Side-chain changes in an antibody against a bacterial acyltransferase

The target is a bacterial acyltransferase, or possibly one domain of it: MNDLTNHRSDYKNISDFPANVQIGSNTIVMGNLAFKRFHSHRERGLIIGDNCTMDGVHFDIGEKGQVEIGDYCYFTNAVLLCELELRIGSYVVIGWNATLTDTDFHPIAPAERIADAIACSPLGKTLPRPEIVKRPVVIEDGVWIGPNATILKGVHIGAGALVEAGAMVSRDVPPRSRVMGNPAQIIGEV

The starting binder is an antibody Fv with these heavy (HC) and light (LC) variable domains: VH: EVHLQQSGPELVKPGASVKMSCKTSGYTFTEYNMHWMKQSHGKSLEWIGGIHPRGGYATYNQKFKVRATLTVGRSSSTAYMDLRSLTSEDSAVYYCVRKDPLPYSGNEVWGAGTTVTVSS VL: DIVLTQSPGSLTVSLGQRATISCRASESNILTLMRNIHWYQQKPGQSPKLLIYRTSRLDFGIPARFNGSGSGTDFALTINPVEADDVATYFCQQTFLGLLTFGGGTKLEIK

Co-folded model of the target and the binder:
Amino acid sequence: MNDLTNHRSDYKNISDFPANVQIGSNTIVMGNLAFKRFHSHRERGLIIGDNCTMDGVHFDIGEKGQVEIGDYCYFTNAVLLCELELRIGSYVVIGWNATLTDTDFHPIAPAERIADAIACSPLGKTLPRPEIVKRPVVIEDGVWIGPNATILKGVHIGAGALVEAGAMVSRDVPPRSRVMGNPAQIIGEV
Amino acid sequence: EVHLQQSGPELVKPGASVKMSCKTSGYTFTEYNMHWMKQSHGKSLEWIGGIHPRGGYATYNQKFKVRATLTVGRSSSTAYMDLRSLTSEDSAVYYCVRKDPLPYSGNEVWGAGTTVTVSS
Amino acid sequence: DIVLTQSPGSLTVSLGQRATISCRASESNILTLMRNIHWYQQKPGQSPKLLIYRTSRLDFGIPARFNGSGSGTDFALTINPVEADDVATYFCQQTFLGLLTFGGGTKLEIK
């Protein structure tokens, strides 16, 4: 009987994590690509609480980024893009292919976007990137983010809210509200 | 340095309303939740409600939901509580409390309280 | 609705002894796995002060003689050794999905 192997982390001991990652008791991290794009230089770049399941999650955390996750969270195939700060409470459920991001990825202004494309090119690898807007994201306790939903920079989602599948959230979500669509709008309460 | 300055004492008659304030400084007002607590003399704390200042969305203790209204003035970094239809049981100290939206940090600050006295 | 029941209502101990204050939550379901029991100290004439958050974590500057513990529906604040400065009323508190509930309080006195 090998039931324990289905709940074990793909990471065998503390040395398998980047030095600035802290994982709580009974937390499971699965997926060999979890830290492929983890580049945080913060002293505590990623903190995950107790009794969480991080199944196929990508922790794409930039050099100045920090992500904190509470207890009893269950994320499946989510992408956490963090260049500054992503704070997630306890009892949060995130469905597959959902994306949380605290940044615009690239500059909005066309001239700055051209400079960024050059800096990201093979010939530009030593060039500094232009400044890209970053705003912290906060997800309070008991939030459910449905599959394929996107949470954009600077969004604060209140406790117990439900983000419907495929929603594009660009504005704060009140506690215990249900939001849907692109852009996401309040359609009820939960 | 985080500071919460609450409005002064109120003496009111039964049936009246009171609106008290909590002016904040030393932090980014829109990044923390503001809570209001009631404490009658010699008794426990009761939570009245909490508000997220950026969106202005409030959650209330059911006991107070019909009589209390929480609001904010973002440009003045001030939180307000309006309590209506007062009775002698509303005589209490009312605290504003700045709390982290995520409770795992323990990072909270209490105001000194506003005393409300309801007398006939 | 969650009710937090503290016991005893008042407690008298000698200096240097251990004081234990209990807080019991009314529900015995999955919510008991939440580690959101907080403990507050309120000295006479003062605002409440956070001592312990998330059941067992000391707030900044709180001495190690304060200890929070518990599991299931039963939680405790232990003060060991009790000092004269600990004369206060102590409250437990729980947060659930943005809703806050306080216990009835326990008054600690030194004999």

The site combines strand residues such as E68, R87 and V138 with loops carrying D71, Y91, E140, H156, D172 and P174. Antibody residues are prefixed HC or LC and numbered sequentially along each chain, while residues without a prefix belong to the target. At the start, CDR-H3 lies across R87 to G89 and V138 to D141, with CDR-H1 also reaching E140. CDR-H2 meets G154, H156, D172 and P174, and the light chain touches D71, Y72 and Y91. All structures and effects described here are computed, and none is measured. Each mutant is made from the running best and compared with it.

1. HC Y57→F in CDR-H2 and HC Y104→S in CDR-H3 together give a predicted gain. The tyrosine at HC 57 rests on P174, and phenylalanine, which lacks its hydroxyl, keeps that contact and also lies against D172. An aromatic face is a natural partner for a proline ring. HC Y104 packs and hydrogen bonds with E68, whereas the serine has no stable partner. HC L102 now touches E68 and leaves V138 and E140. The hydrogen bond to E68 thus appears dispensable, although neither change can be credited alone. Both are carried forward in the new running best.

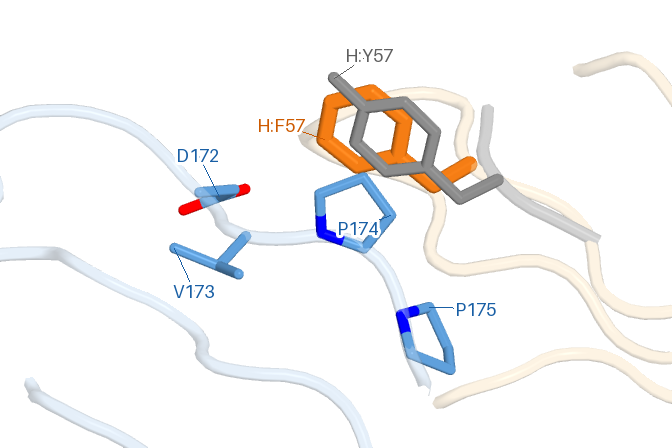
HC Y57→F beside target D172, V173, P174 and P175, with the old side chain in gray, the new one in orange and the target residues in blue. Each close-up shows one of several predicted models, with close polar atoms joined by dashes; the text counts only contacts that most of the models share.

2. HC R54→I in CDR-H2 with LC M34→T in CDR-L1 is predicted to diminish binding. The arginine forms a salt bridge with D172 and a hydrogen bond to the G154 backbone. Isoleucine has no polar group for either role and only grazes D172. The threonine preserves the methionine's packing and backbone hydrogen bond with Y91, adds a further hydrogen bond to it, and touches Y72. The lost polar interactions at HC 54 are therefore the likelier cause, and neither change is kept.

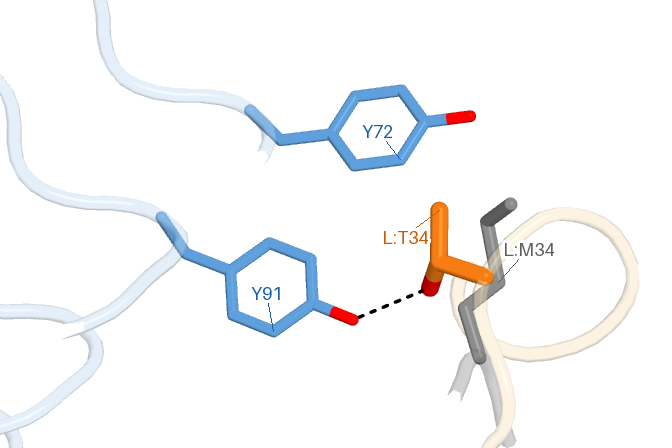
LC M34→T with target Y72 and Y91.

3. Combining HC N33→G in CDR-H1, HC F57→R and HC L102→I is expected to reduce affinity. Glycine gives up the asparagine's hydrogen bond to E140. Arginine at HC 57 still lies on P174 but loses D172, forming no salt bridge despite their opposite charges. Isoleucine retains the leucine's packing on R87, I88 and G89, exchanges E68 for V138, and hydrogen bonds to R87 through its backbone. Elsewhere, HC R54 comes near the like charge of R135, HC P103 leaves D141, and the light chain's polar contacts rearrange. Losing the bond to E140 plausibly contributes, but the causes cannot be separated. The mutant is set aside.

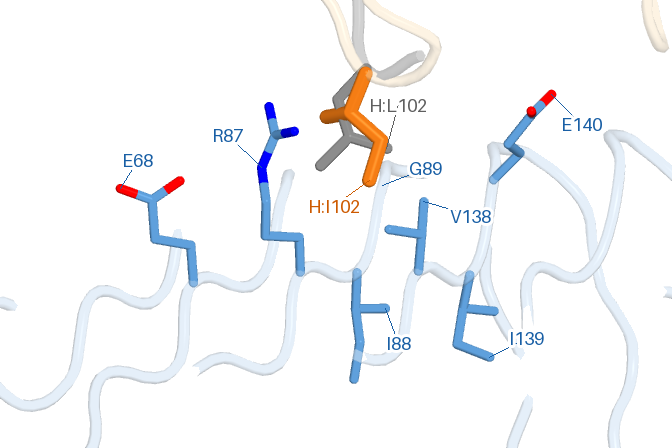
HC L102→I among target E68, R87 to G89 and V138 to E140.

4. A large predicted loss follows from HC D100→Q and HC P101→M, neighbors in CDR-H3. The aspartate forms a salt bridge with R87, which neutral glutamine hardly reaches. Methionine keeps the proline's packing on V138 and H156 but not on E140, and HC L102 slips off E68. Proline restricts backbone motion, so the mutant may both remove a charge pair and loosen the loop that presents it. The running best stands.

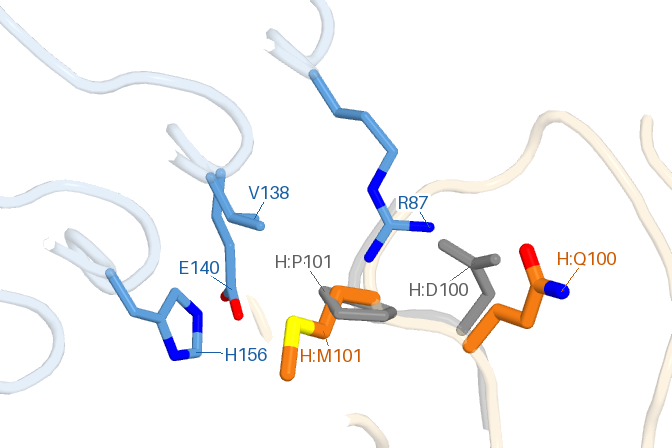
HC D100→Q and HC P101→M with target R87, V138, E140 and H156.

5. The triple change HC E31→K, HC H52→D and HC R54→K is predicted to boost binding. In CDR-H1, a glutamate with no steady contact becomes a lysine that brushes E85. In CDR-H2, the histidine's packing on H156 is lost, and the aspartate sits near D172, a normally unfavorable pairing. Lysine at HC 54 reproduces the arginine's bonds to G154 and D172. HC L102 moves from E68 back to E140, and HC P101 leaves V138. These contacts do not readily explain the gain, though the charge reversal at HC 31 may suit a surface rich in acidic residues. All three changes enter the running best.

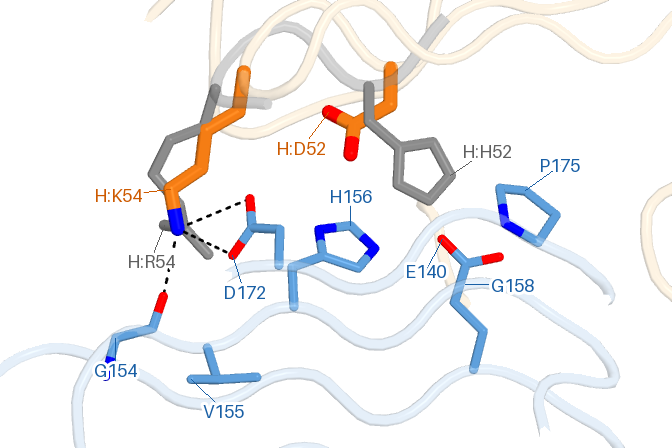
HC H52→D and HC R54→K near target E140, G154, H156 and D172.

6. HC K31→N together with HC F57→W is predicted to be deleterious. Asparagine removes the positive charge and the faint contact with E85. The phenylalanine of the running best spans D172, V173 and P174, while tryptophan covers only V173 and P174. HC P101 regains V138. The larger ring may fit this loop less well, or the lysine's charge may be missed, and neither change is retained.

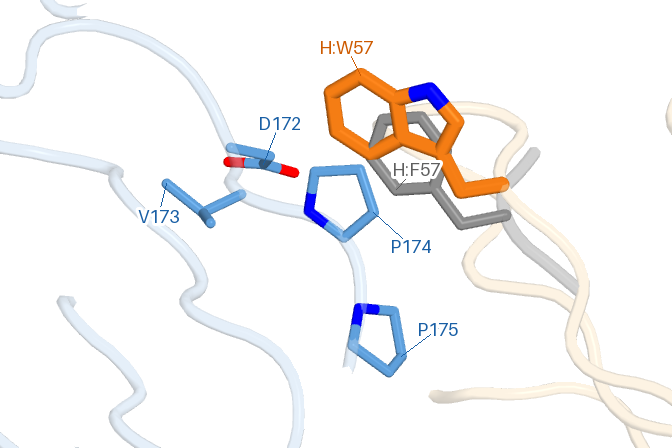
HC F57→W against target D172 to P175.

7. HC D100→E with LC L33→R produces a large predicted loss. Glutamate preserves the salt bridge with R87. In CDR-L1, the leucine has no steady contact in the running best, while arginine packs on Y72 and makes a backbone hydrogen bond to Y91, and LC M34 loses Y72. Little in these contacts accounts for so large an effect. The longer acid may strain CDR-H3, or the arginine may disturb CDR-L1. The running best is unchanged.

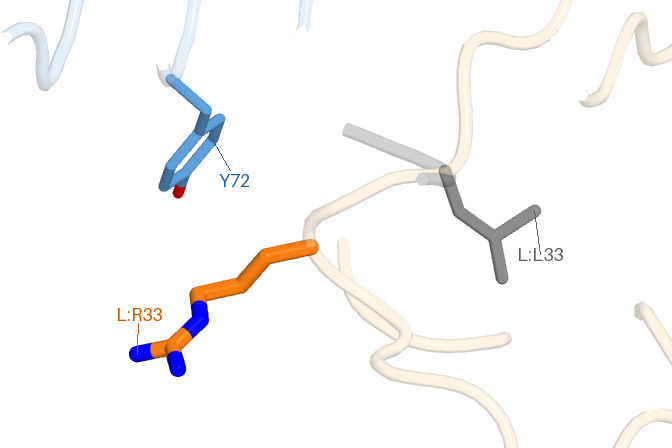
LC L33→R beside target Y72, with the old binder laid onto the new pose.

8. HC S105→G in CDR-H3 and LC L97→Q in CDR-L3 are expected to reduce affinity. The serine's marginal contact with R87 disappears. The leucine only skims D141, G142, A159, G160 and R176, whereas glutamine settles against G160 and R176. Other contacts appear, including a hydrogen bond from LC R54 to S90 and a salt bridge from LC R57 to D71, but HC F57 loses V173, HC P103 loses D141 and LC M34 loses Y72. Glycine may make CDR-H3 too flexible, although the contacts point to no single cause. Both changes are dropped.

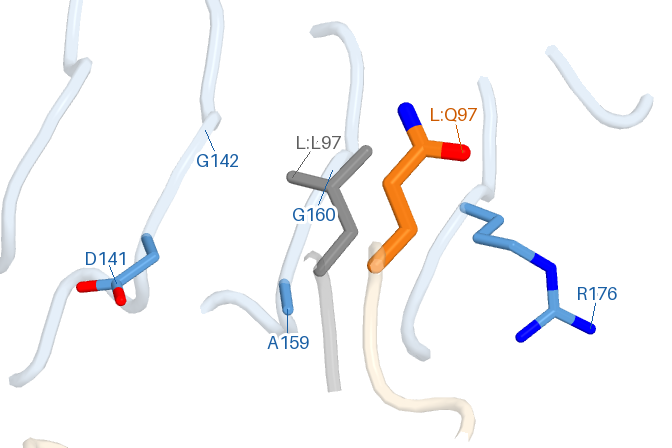
LC L97→Q with target D141, G142, A159, G160 and R176.

9. HC L102→S paired with LC L97→F is predicted to diminish binding sharply. The complex can no longer be modelled with confidence, so the new contacts are unknown. In the running best, HC L102 packs on R87, I88, G89 and E140, a surface that small, polar serine is unlikely to cover. Phenylalanine could also crowd the spot that LC L97 touches only lightly. The mutant is not carried forward.

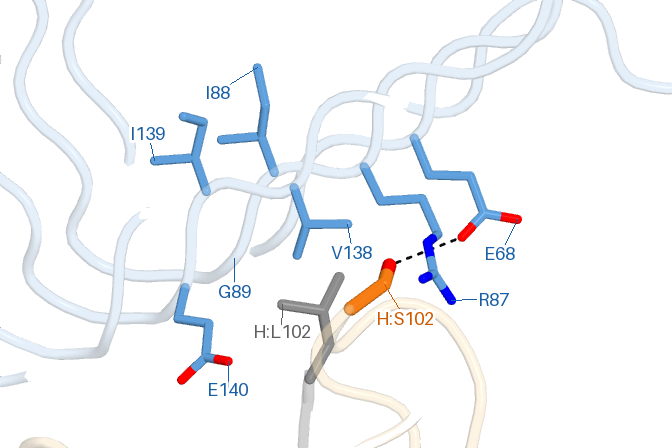
HC L102→S with target E68, R87 to G89 and V138 to E140.

10. LC T32→F in CDR-L1 is predicted to be neutral. Neither side chain makes a steady contact with the target, which probably explains why the added bulk matters so little. Nearby, LC L33 gains a backbone hydrogen bond to Y91 and LC M34 loses Y72. The running best keeps its threonine.

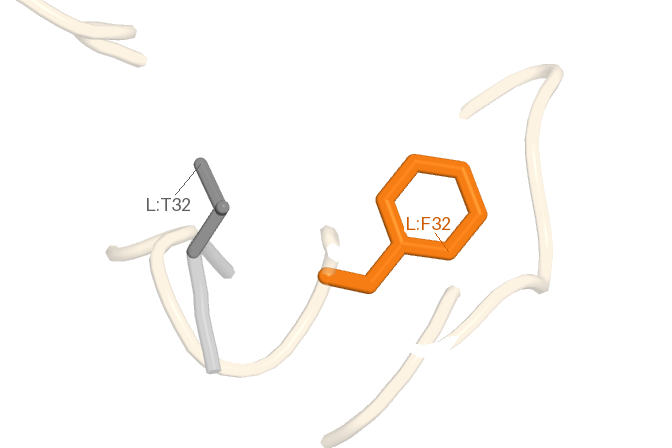
LC T32→F, with the old binder laid onto the new pose and no target residue close enough to draw.

11. HC F57→E, on its own, gives a predicted loss. Phenylalanine lies across D172, V173 and P174, but glutamate touches only P174. The change probably costs nonpolar packing, and it brings another negative charge toward D172. Farther away, HC L102 gains V138, HC P103 leaves D141, and LC R54 trades its salt bridge with D71 for one with D141 and a hydrogen bond to S90. Phenylalanine stays.

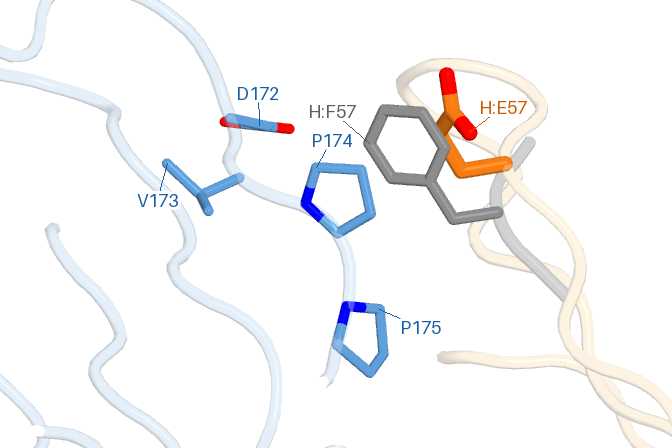
HC F57→E next to target D172 to P175.

12. HC K54→P is expected to reduce affinity greatly. The lysine's salt bridge with D172 and hydrogen bond to the G154 backbone both vanish, leaving proline in slight contact with D172. HC P101 picks up V138. This single change supports the reading of mutant 2, in which HC 54 needs a long, positive hydrogen bond donor, and proline may additionally distort CDR-H2. The lysine is retained.

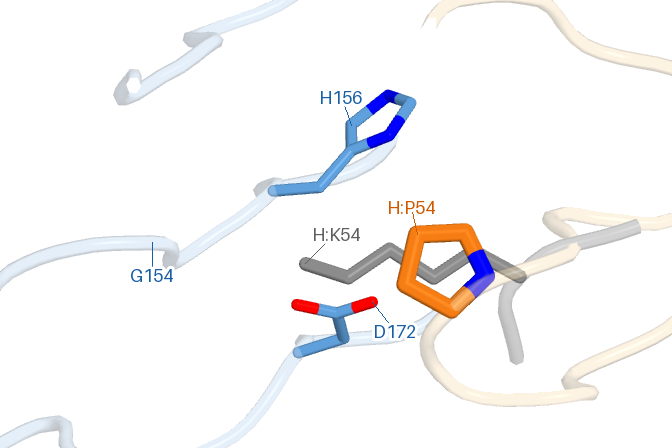
HC K54→P with target G154, H156 and D172.

13. HC N33→H is predicted to be beneficial. In the running best, the asparagine has only glancing contact with E140 and H156, having lost the hydrogen bond it makes in the starting design. Histidine restores a bond to E140, perhaps because its ring holds a donor farther from the backbone. HC F57 also gains P175, while HC D52 comes near the like charge of E140. The restored bond is the likeliest source of the gain, and this mutant becomes the running best.

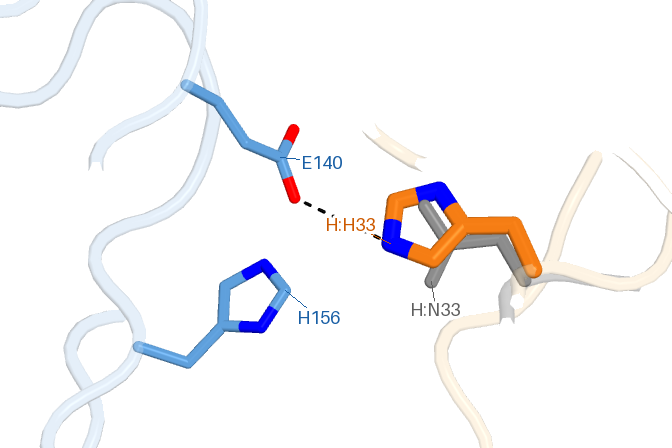
HC N33→H with target E140 and H156.

14. HC P103→S leaves predicted binding about the same. Proline packs on D141, whereas serine hydrogen bonds to it through both backbone and side chain. LC R57 gains a salt bridge with D50, and HC F57 loses D172. The new bonds may simply offset the lost packing and rigidity, as exposed polar groups already bond well with water. The change is not adopted.

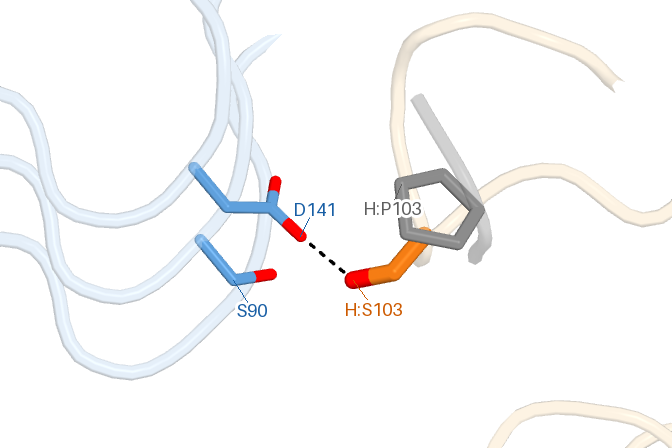
HC P103→S near target S90 and D141.

The best design overall is mutant 13, which carries HC E31→K, HC N33→H, HC H52→D, HC R54→K, HC Y57→F and HC Y104→S with the original light chain. It shows a large predicted gain over the start, and its interface is modelled with confidence.

Its sequence is: VH: EVHLQQSGPELVKPGASVKMSCKTSGYTFTKYHMHWMKQSHGKSLEWIGGIDPKGGFATYNQKFKVRATLTVGRSSSTAYMDLRSLTSEDSAVYYCVRKDPLPSSGNEVWGAGTTVTVSS VL: DIVLTQSPGSLTVSLGQRATISCRASESNILTLMRNIHWYQQKPGQSPKLLIYRTSRLDFGIPARFNGSGSGTDFALTINPVEADDVATYFCQQTFLGLLTFGGGTKLEIK

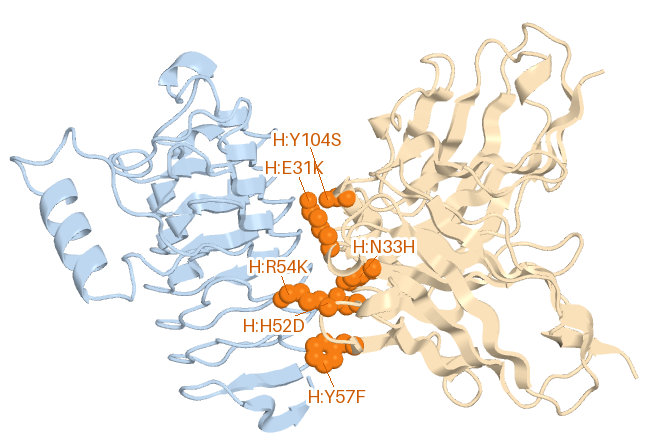
The whole final complex, with the target in pale blue, the binder in pale orange and the side chains that differ from the start as orange spheres.

On this target, the predictions favor an interface carried mainly by the heavy chain. Single changes give the clearest guidance: a long basic side chain at HC 54 to engage D172 and the G154 backbone, phenylalanine at HC 57 to lie on the loop around P174, and histidine at HC 33 to hydrogen bond with E140. Combined changes suggest, less directly, keeping HC D100 opposite R87, HC P101 against E140 and H156, and a hydrophobic leucine at HC 102 over R87 to G89. In the light chain, LC M34 packs on Y91 and LC R54 of CDR-L2 pairs with D71, while LC 32 and HC 103 each tolerate the alternative tried. The predictions disfavor proline at HC 54 and glutamate at HC 57. With less certainty, they also argue against other nonpolar residues at HC 54, arginine or tryptophan at HC 57, replacing HC D100 even with glutamate, and shrinking HC L102.